Fitting a Nanobody to a BLUF Domain, One Replacement at a Time

The target is a BLUF domain-containing protein from an unclassified Sphingomonas, and the binder is a nanobody, a single antibody domain that usually grips its target with three loops, CDR1, CDR2 and CDR3. BLUF domains are known as flavin-binding sensors of blue light. Everything here, structures and outcomes alike, is computed, not measured.

Target sequence: MIRSIFYVSVSTLVLPVEESRVHDIVDWSRRWNADVGVTGALMFTEKHFAQVIEGPLPAIAELMGKIRRDPRHTRIDVILDRSIRHRQFAGWTMAYSGPEDFIEAQLAPLAPDRPAADRAAAAHALIAVMQDLSGLGTV

Starting nanobody: EVQLVESGGGLVQPGGSLRLSCAASGGIFSRDVLGWFRQAPGKEREFVAAISVRSRVIAYADSVKGRFTISADNSKNTAYLQMNSLKPEDTAVYYCAKIGLGRNSDWGQGTLVTVSS

Residues are numbered sequentially along each chain, not by an antibody scheme. The starting design is not placed on the target with any confidence, so its contacts can't be read residue by residue. Each candidate below changes the best design so far, called the template, and is compared with it.

The first candidate carries p.Val57Thr, in CDR2. With no dependable placement, what Val57 touches is unknown. When p.Val57Thr is modeled, the complex with the target is predicted to be destabilized, and the template stays as it was. The new placement is no more trustworthy than the old. Threonine is about valine's size but trades a methyl for a hydroxyl, so a likely reason is that this spot prefers a fully nonpolar side chain.

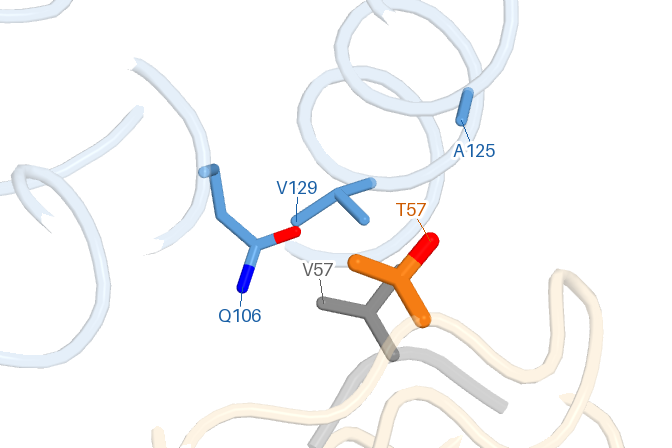
Close-up of p.Val57Thr, with the old side chain in gray, the new one in orange and the target's Gln106, Ala125 and Val129 in blue. In every panel, a dashed line is a polar contact in that particular model; the text counts only contacts that most of the models share.

The next candidate changes the same residue with p.Val57Leu, again starting from a valine whose contacts are unresolved. For this binder, p.Val57Leu is predicted to help binding by a large margin, and it is carried forward. The model now places the nanobody confidently, with Leu57 packed against the target's Phe102, Gln106, Ala125 and Val129, all helical residues. Leucine is larger than valine and just as nonpolar, which probably lets it fill this mostly greasy patch better.

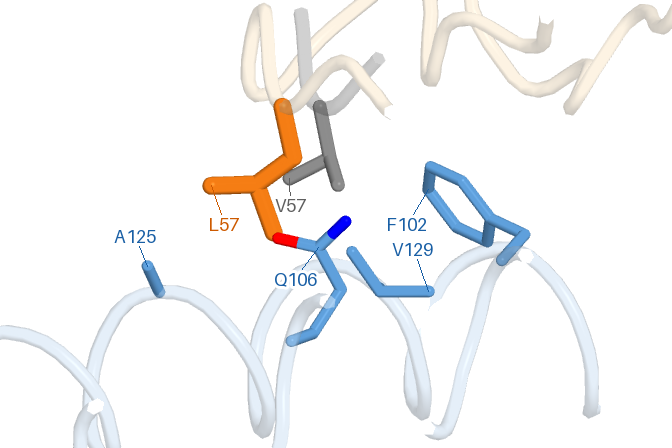
Close-up of p.Val57Leu beside the target's Phe102, Gln106, Ala125 and Val129.

Two replacements come together next: p.Ile58Tyr in CDR2 and p.Ile99Leu in CDR3. In the template, Ile58 only grazes the target's Phe102 and Gln106, while Ile99 packs on its Tyr96. The binder is altered by both at once, and its grip on the target is predicted to be tightened, so both are kept. The backbone of Tyr58 now hydrogen-bonds to Gln106, and Leu99 still packs on Tyr96. The binder's Arg54 shifts from the target's Asp132 to Ala128, and some CDR3 contacts disappear. The new hydrogen bond may contribute, but the pair can't be separated here.

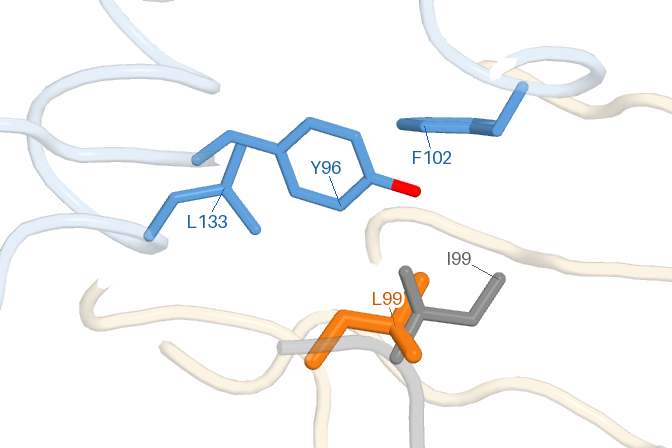
Close-up of p.Ile99Leu near the target's Tyr96, Phe102 and Leu133.

Another pair follows: p.Asp32Leu in CDR1 and p.Ser52His in CDR2. Asp32 has no steady contact with the target, and Ser52 makes only slight contact with Phe102, Val129 and Asp132. Once the pair is introduced, the interaction between this binder and the target is predicted to strengthen, and both replacements join the template. His52 packs on Val129 and Asp132 and hydrogen-bonds to Asp132, while Leu32 still has no steady contact. Arg54 returns to Asp132, though Arg31 gives up its salt bridge there. In CDR3, the backbone of Gly100 now bonds to that of the target's Ser97. Histidine's larger, polar ring offers a plausible reason, but the share due to Leu32 remains unknown.

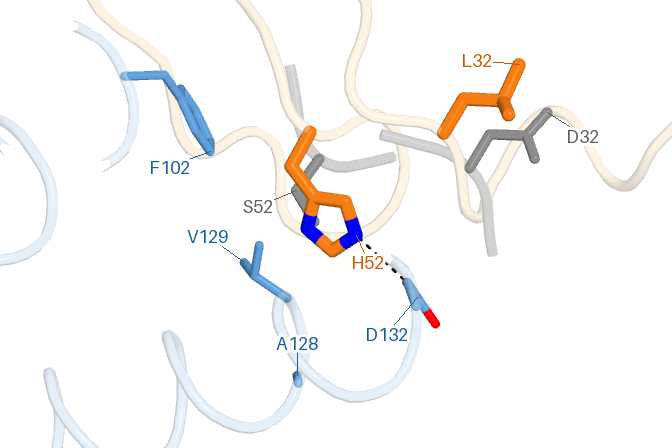
Close-up of p.Ser52His and p.Asp32Leu, with the target's Phe102, Ala128, Val129 and Asp132.

The next candidate combines p.Ser55Asp and p.Leu57Phe, both in CDR2. Ser55 lightly touches the target's Val129; Leu57 packs on Phe102, Gln106 and Ala125. When the two are modeled, the complex is predicted to be strongly destabilized, and the template is unchanged. Phe57 still packs on Gln106, Ala125 and Val129, but no longer on Phe102, and Asp55 makes only light contacts. The backbone hydrogen bonds from Tyr58 to Gln106 and from Gly100 to Ser97 are both lost, as is Arg54's packing on Asp132. Phenylalanine's bulk may disturb the fit that leucine allows, although Asp55 could share the blame.

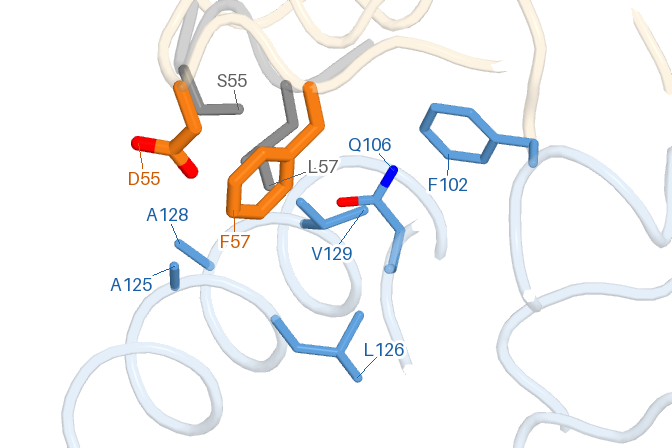
Close-up of p.Leu57Phe and p.Ser55Asp, with the target's Phe102, Gln106, Ala125, Leu126, Ala128 and Val129.

Now come p.Ile51Val in CDR2 and p.Leu99Tyr in CDR3. Ile51 just reaches the target's Phe102, and Leu99 sits lightly against Tyr96, Phe102 and Leu133. For this binder, the pair is predicted to be binding-neutral, and neither replacement is carried forward. Val51 behaves like Ile51. Tyr99 packs on Tyr96, Asp101 and Phe102 and hydrogen-bonds to Asp101, as its polar, aromatic side chain permits. Meanwhile, Gly100 loses its backbone bond to Ser97 and the binder's Phe37 loses its packing on Pro99. Those losses may offset the gains.

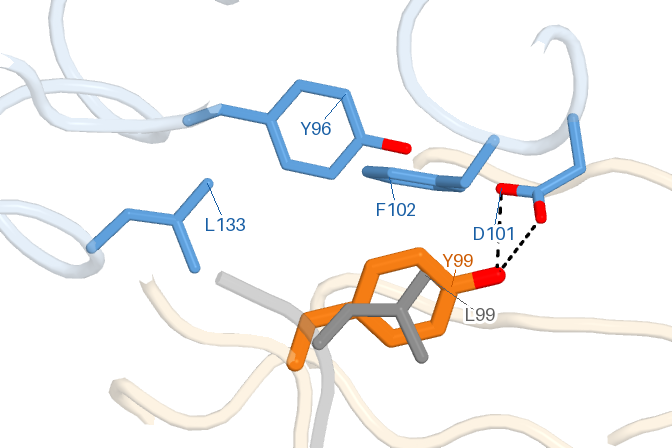
Close-up of p.Leu99Tyr with the target's Tyr96, Asp101, Phe102 and Leu133.

The following candidate has p.Ala50Tyr in CDR2 and p.Leu101Met in CDR3. Ala50 packs on the target's Phe102, and Leu101 packs on Met94 and Tyr96. The binder is altered by both, and its grip on the target is predicted to be loosened, so the template stands. Tyr50 keeps the contact with Phe102, but Met101 has only light contacts, and the backbone bonds from Gly100 and Gly102 to Ser97 vanish. Tyrosine is far bulkier than alanine and may push the loops out of place, though the two replacements can't be told apart.

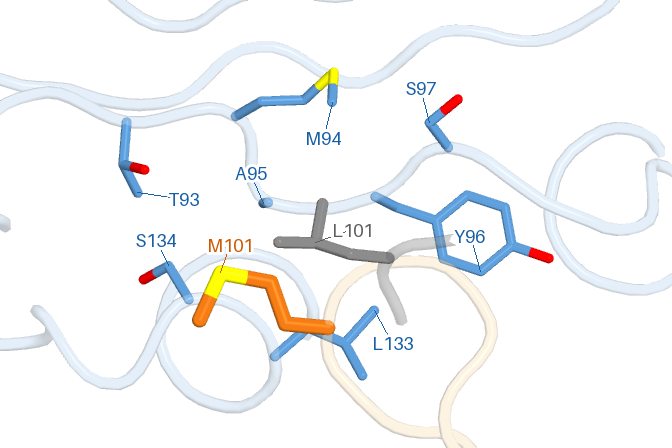
Close-up of p.Leu101Met with the target's Thr93, Met94, Ala95, Tyr96, Ser97, Leu133 and Ser134.

Next is p.Tyr58Thr, in CDR2, where the backbone of Tyr58 hydrogen-bonds to the target's Gln106. Once p.Tyr58Thr is introduced, the interaction is predicted to persist essentially unaltered, and the template keeps its tyrosine. Thr58 makes the same backbone bond, while Arg54 no longer packs on Asp132. The likely reason for the small effect is that the contact here belongs to the backbone, which both residues supply.

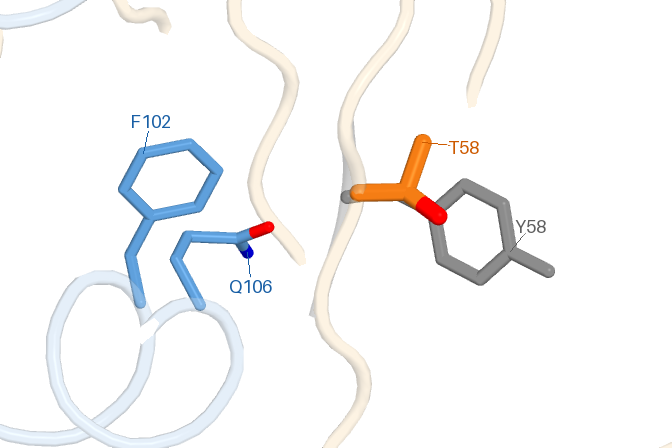
Close-up of p.Tyr58Thr beside the target's Phe102 and Gln106.

Position 50 returns with p.Ala50Pro, again replacing an alanine that packs on the target's Phe102. When p.Ala50Pro is modeled, the complex is predicted to be badly destabilized, and the replacement is dropped. Pro50 still packs on Phe102, and Arg31 even regains a salt bridge with Asp132, but the backbone bond between Gly100 and Ser97 is gone. Proline's ring restricts the backbone, so strain within the binder is a plausible cause that the contacts alone wouldn't reveal.

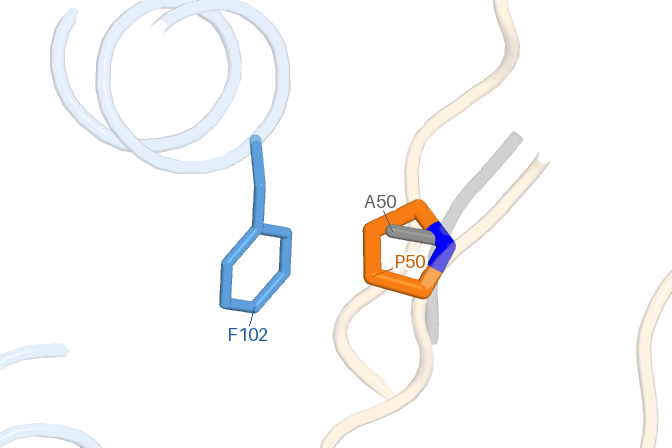
Close-up of p.Ala50Pro beside the target's Phe102.

In CDR1, p.Arg31Lys replaces an arginine that packs on the target's Asp132. For this binder, p.Arg31Lys is predicted to help binding, and it enters the template. Lys31 packs on the same Asp132. Both side chains are positively charged and suit an acidic neighbor, but the listed contacts don't explain why lysine should do better.

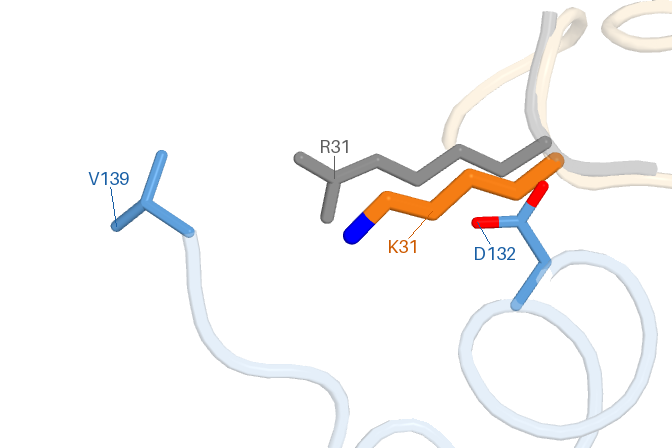
Close-up of p.Arg31Lys with the target's Asp132 and Val139.

The next candidate tests p.His52Phe in CDR2. His52 packs on the target's Phe102, Val129 and Asp132 and hydrogen-bonds to Asp132. The binder is altered by p.His52Phe, and its grip on the target is predicted to be greatly loosened, leaving the template in place. The model no longer finds a confident placement, so no new contacts can be read. Phenylalanine is aromatic too, but it can't hydrogen-bond to Asp132 through its side chain, which probably matters beside that charged residue.

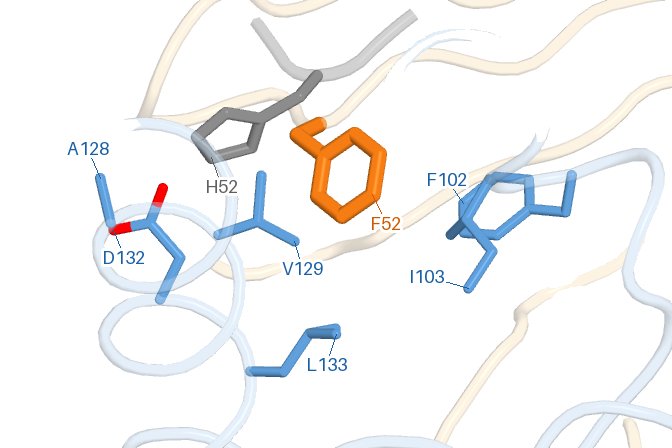
Close-up of p.His52Phe with the target's Phe102, Ile103, Ala128, Val129, Asp132 and Leu133.

Back in CDR1, p.Ser30Arg replaces a serine that makes only marginal contact with the target's Asp132. Once p.Ser30Arg is introduced, the interaction is predicted to hold steady, and serine stays. Arg30 makes no more of Asp132 than Ser30 did. Its positive charge ought to suit an acidic residue, but apparently it doesn't come close enough to profit.

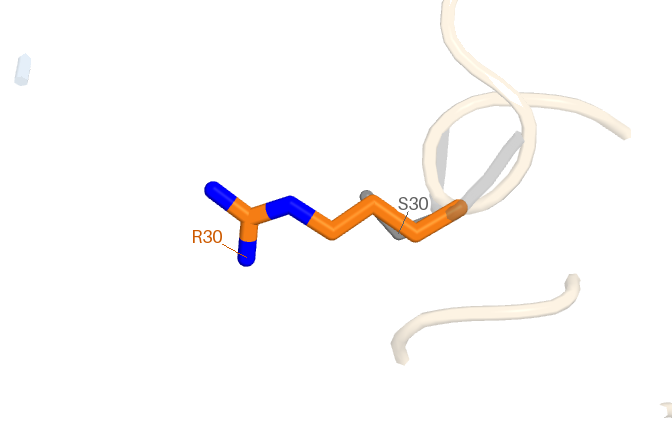
Close-up of p.Ser30Arg, with no target residue near enough to be drawn.

In CDR3, p.Gly102Arg replaces a glycine whose backbone bonds to that of the target's Ser97. When p.Gly102Arg is modeled, the complex is predicted to be unaffected, and the glycine remains. Arg102 keeps a backbone hydrogen bond to Ser97 and adds a salt bridge with the target's Glu19, a natural pairing of opposite charges. Leu57 loses its packing on Ala125, however, which may cancel some of the benefit.

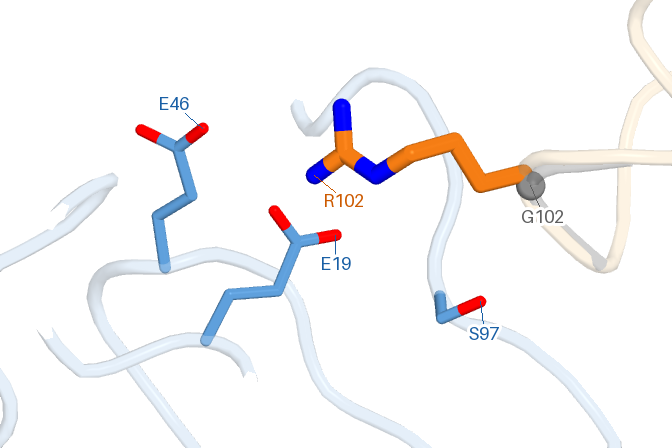
Close-up of p.Gly102Arg with the target's Glu19, Glu46 and Ser97.

Another CDR3 pair follows: p.Leu99Phe and p.Gly100Pro. Leu99 lightly touches the target's Tyr96, Phe102 and Leu133, while the backbone of Gly100 bonds to that of Ser97. For this binder, the pair is predicted to hinder binding, and neither is kept. Phe99 packs on Gly98 and Pro99, and Pro100 on Leu136, but the backbone bonds from positions 100 and 102 to Ser97 are both lost. Proline has no backbone N-H to offer and is rigid, which may explain part of this.

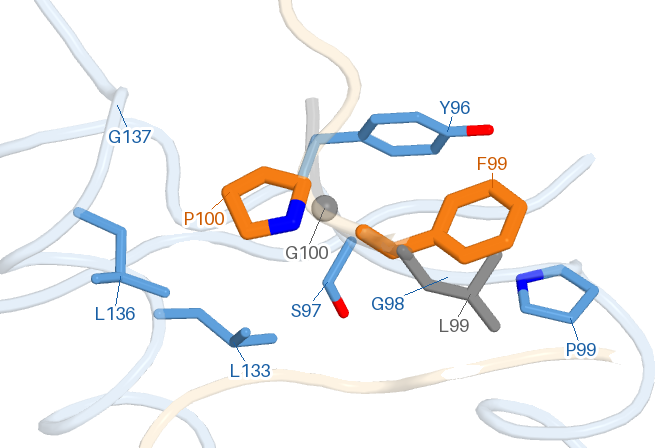
Close-up of p.Gly100Pro and p.Leu99Phe with the target's Tyr96, Ser97, Gly98, Pro99, Leu133, Leu136 and Gly137.

Position 102 is tried again with p.Gly102Gln, replacing the glycine whose backbone bonds to Ser97. The binder is altered by p.Gly102Gln, but its grip on the target is predicted to be kept as it was, and the template doesn't change. Gln102 retains the backbone bond. As with arginine, the side chain seems to matter less than the backbone.

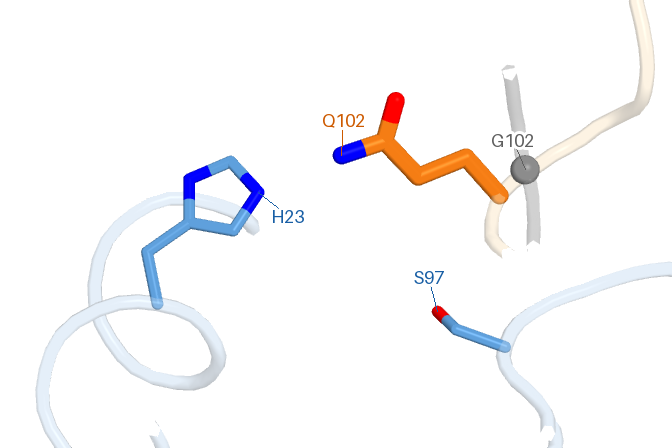
Close-up of p.Gly102Gln with the target's His23 and Ser97.

Then p.Gly100Phe replaces the other glycine whose backbone bonds to Ser97. Once p.Gly100Phe is introduced, the interaction between this binder and the target is predicted to weaken, and the template keeps Gly100. Phe100 only skims Tyr96, Ser97 and Gly98, and the backbone bond is lost. A bulky ring probably can't sit as close to this stretch as glycine does.

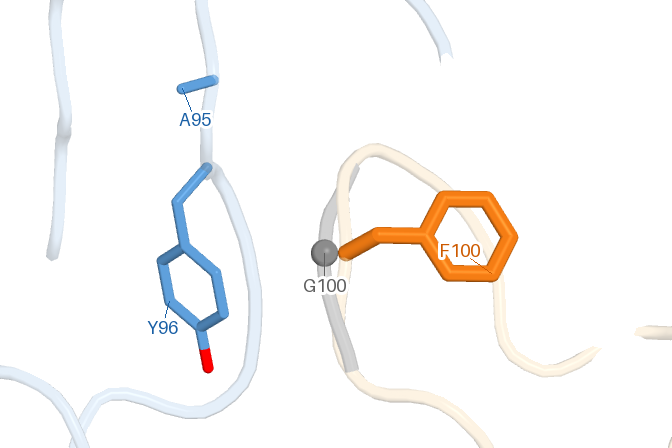
Close-up of p.Gly100Phe with the target's Ala95 and Tyr96.

The overall best is therefore the template that carries Lys31, Leu32, His52, Leu57, Tyr58 and Leu99. It is predicted to bind far better than the starting design, and its placement is now confident.

Final nanobody: EVQLVESGGGLVQPGGSLRLSCAASGGIFSKLVLGWFRQAPGKEREFVAAIHVRSRLYAYADSVKGRFTISADNSKNTAYLQMNSLKPEDTAVYYCAKLGLGRNSDWGQGTLVTVSS

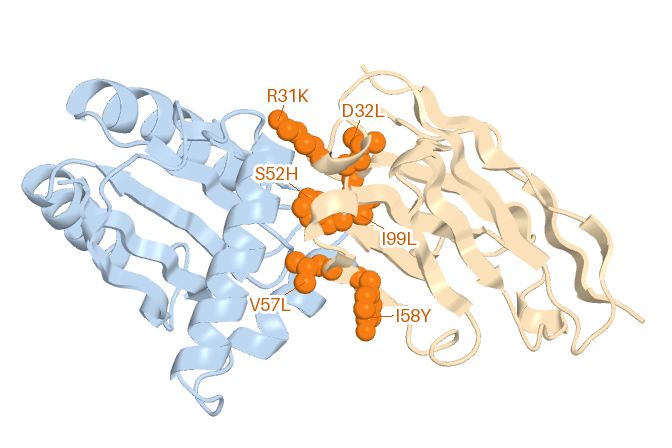
The whole final complex, with the target in pale blue, the binder in pale orange and the side chains that differ from the start as orange spheres.

What does this target want from a binder? The predictions favor a CDR2 that covers the helical patch around Phe102, Gln106, Ala125, Val129 and Asp132. Position 57 wants a mid-sized nonpolar side chain: leucine suits it, threonine does not, and phenylalanine fared badly alongside a second change. Position 52 wants a polar ring that can hydrogen-bond to Asp132, and plain phenylalanine is one to avoid. Position 50 wants to stay small; proline is a poor choice, and tyrosine looked unfavorable in a pair. Near Asp132, positive charge fits at positions 31 and 54, with lysine favored at 31, but adding it at 30 brings nothing. At 58, the backbone bond to Gln106 counts for more than the side chain. In CDR3, Leu101 supplies nonpolar packing on Met94 and Tyr96, and Gly100 is best left alone, since both bulk and proline are predicted to cost binding there. Position 102 is more forgiving, as long as its backbone still reaches Ser97.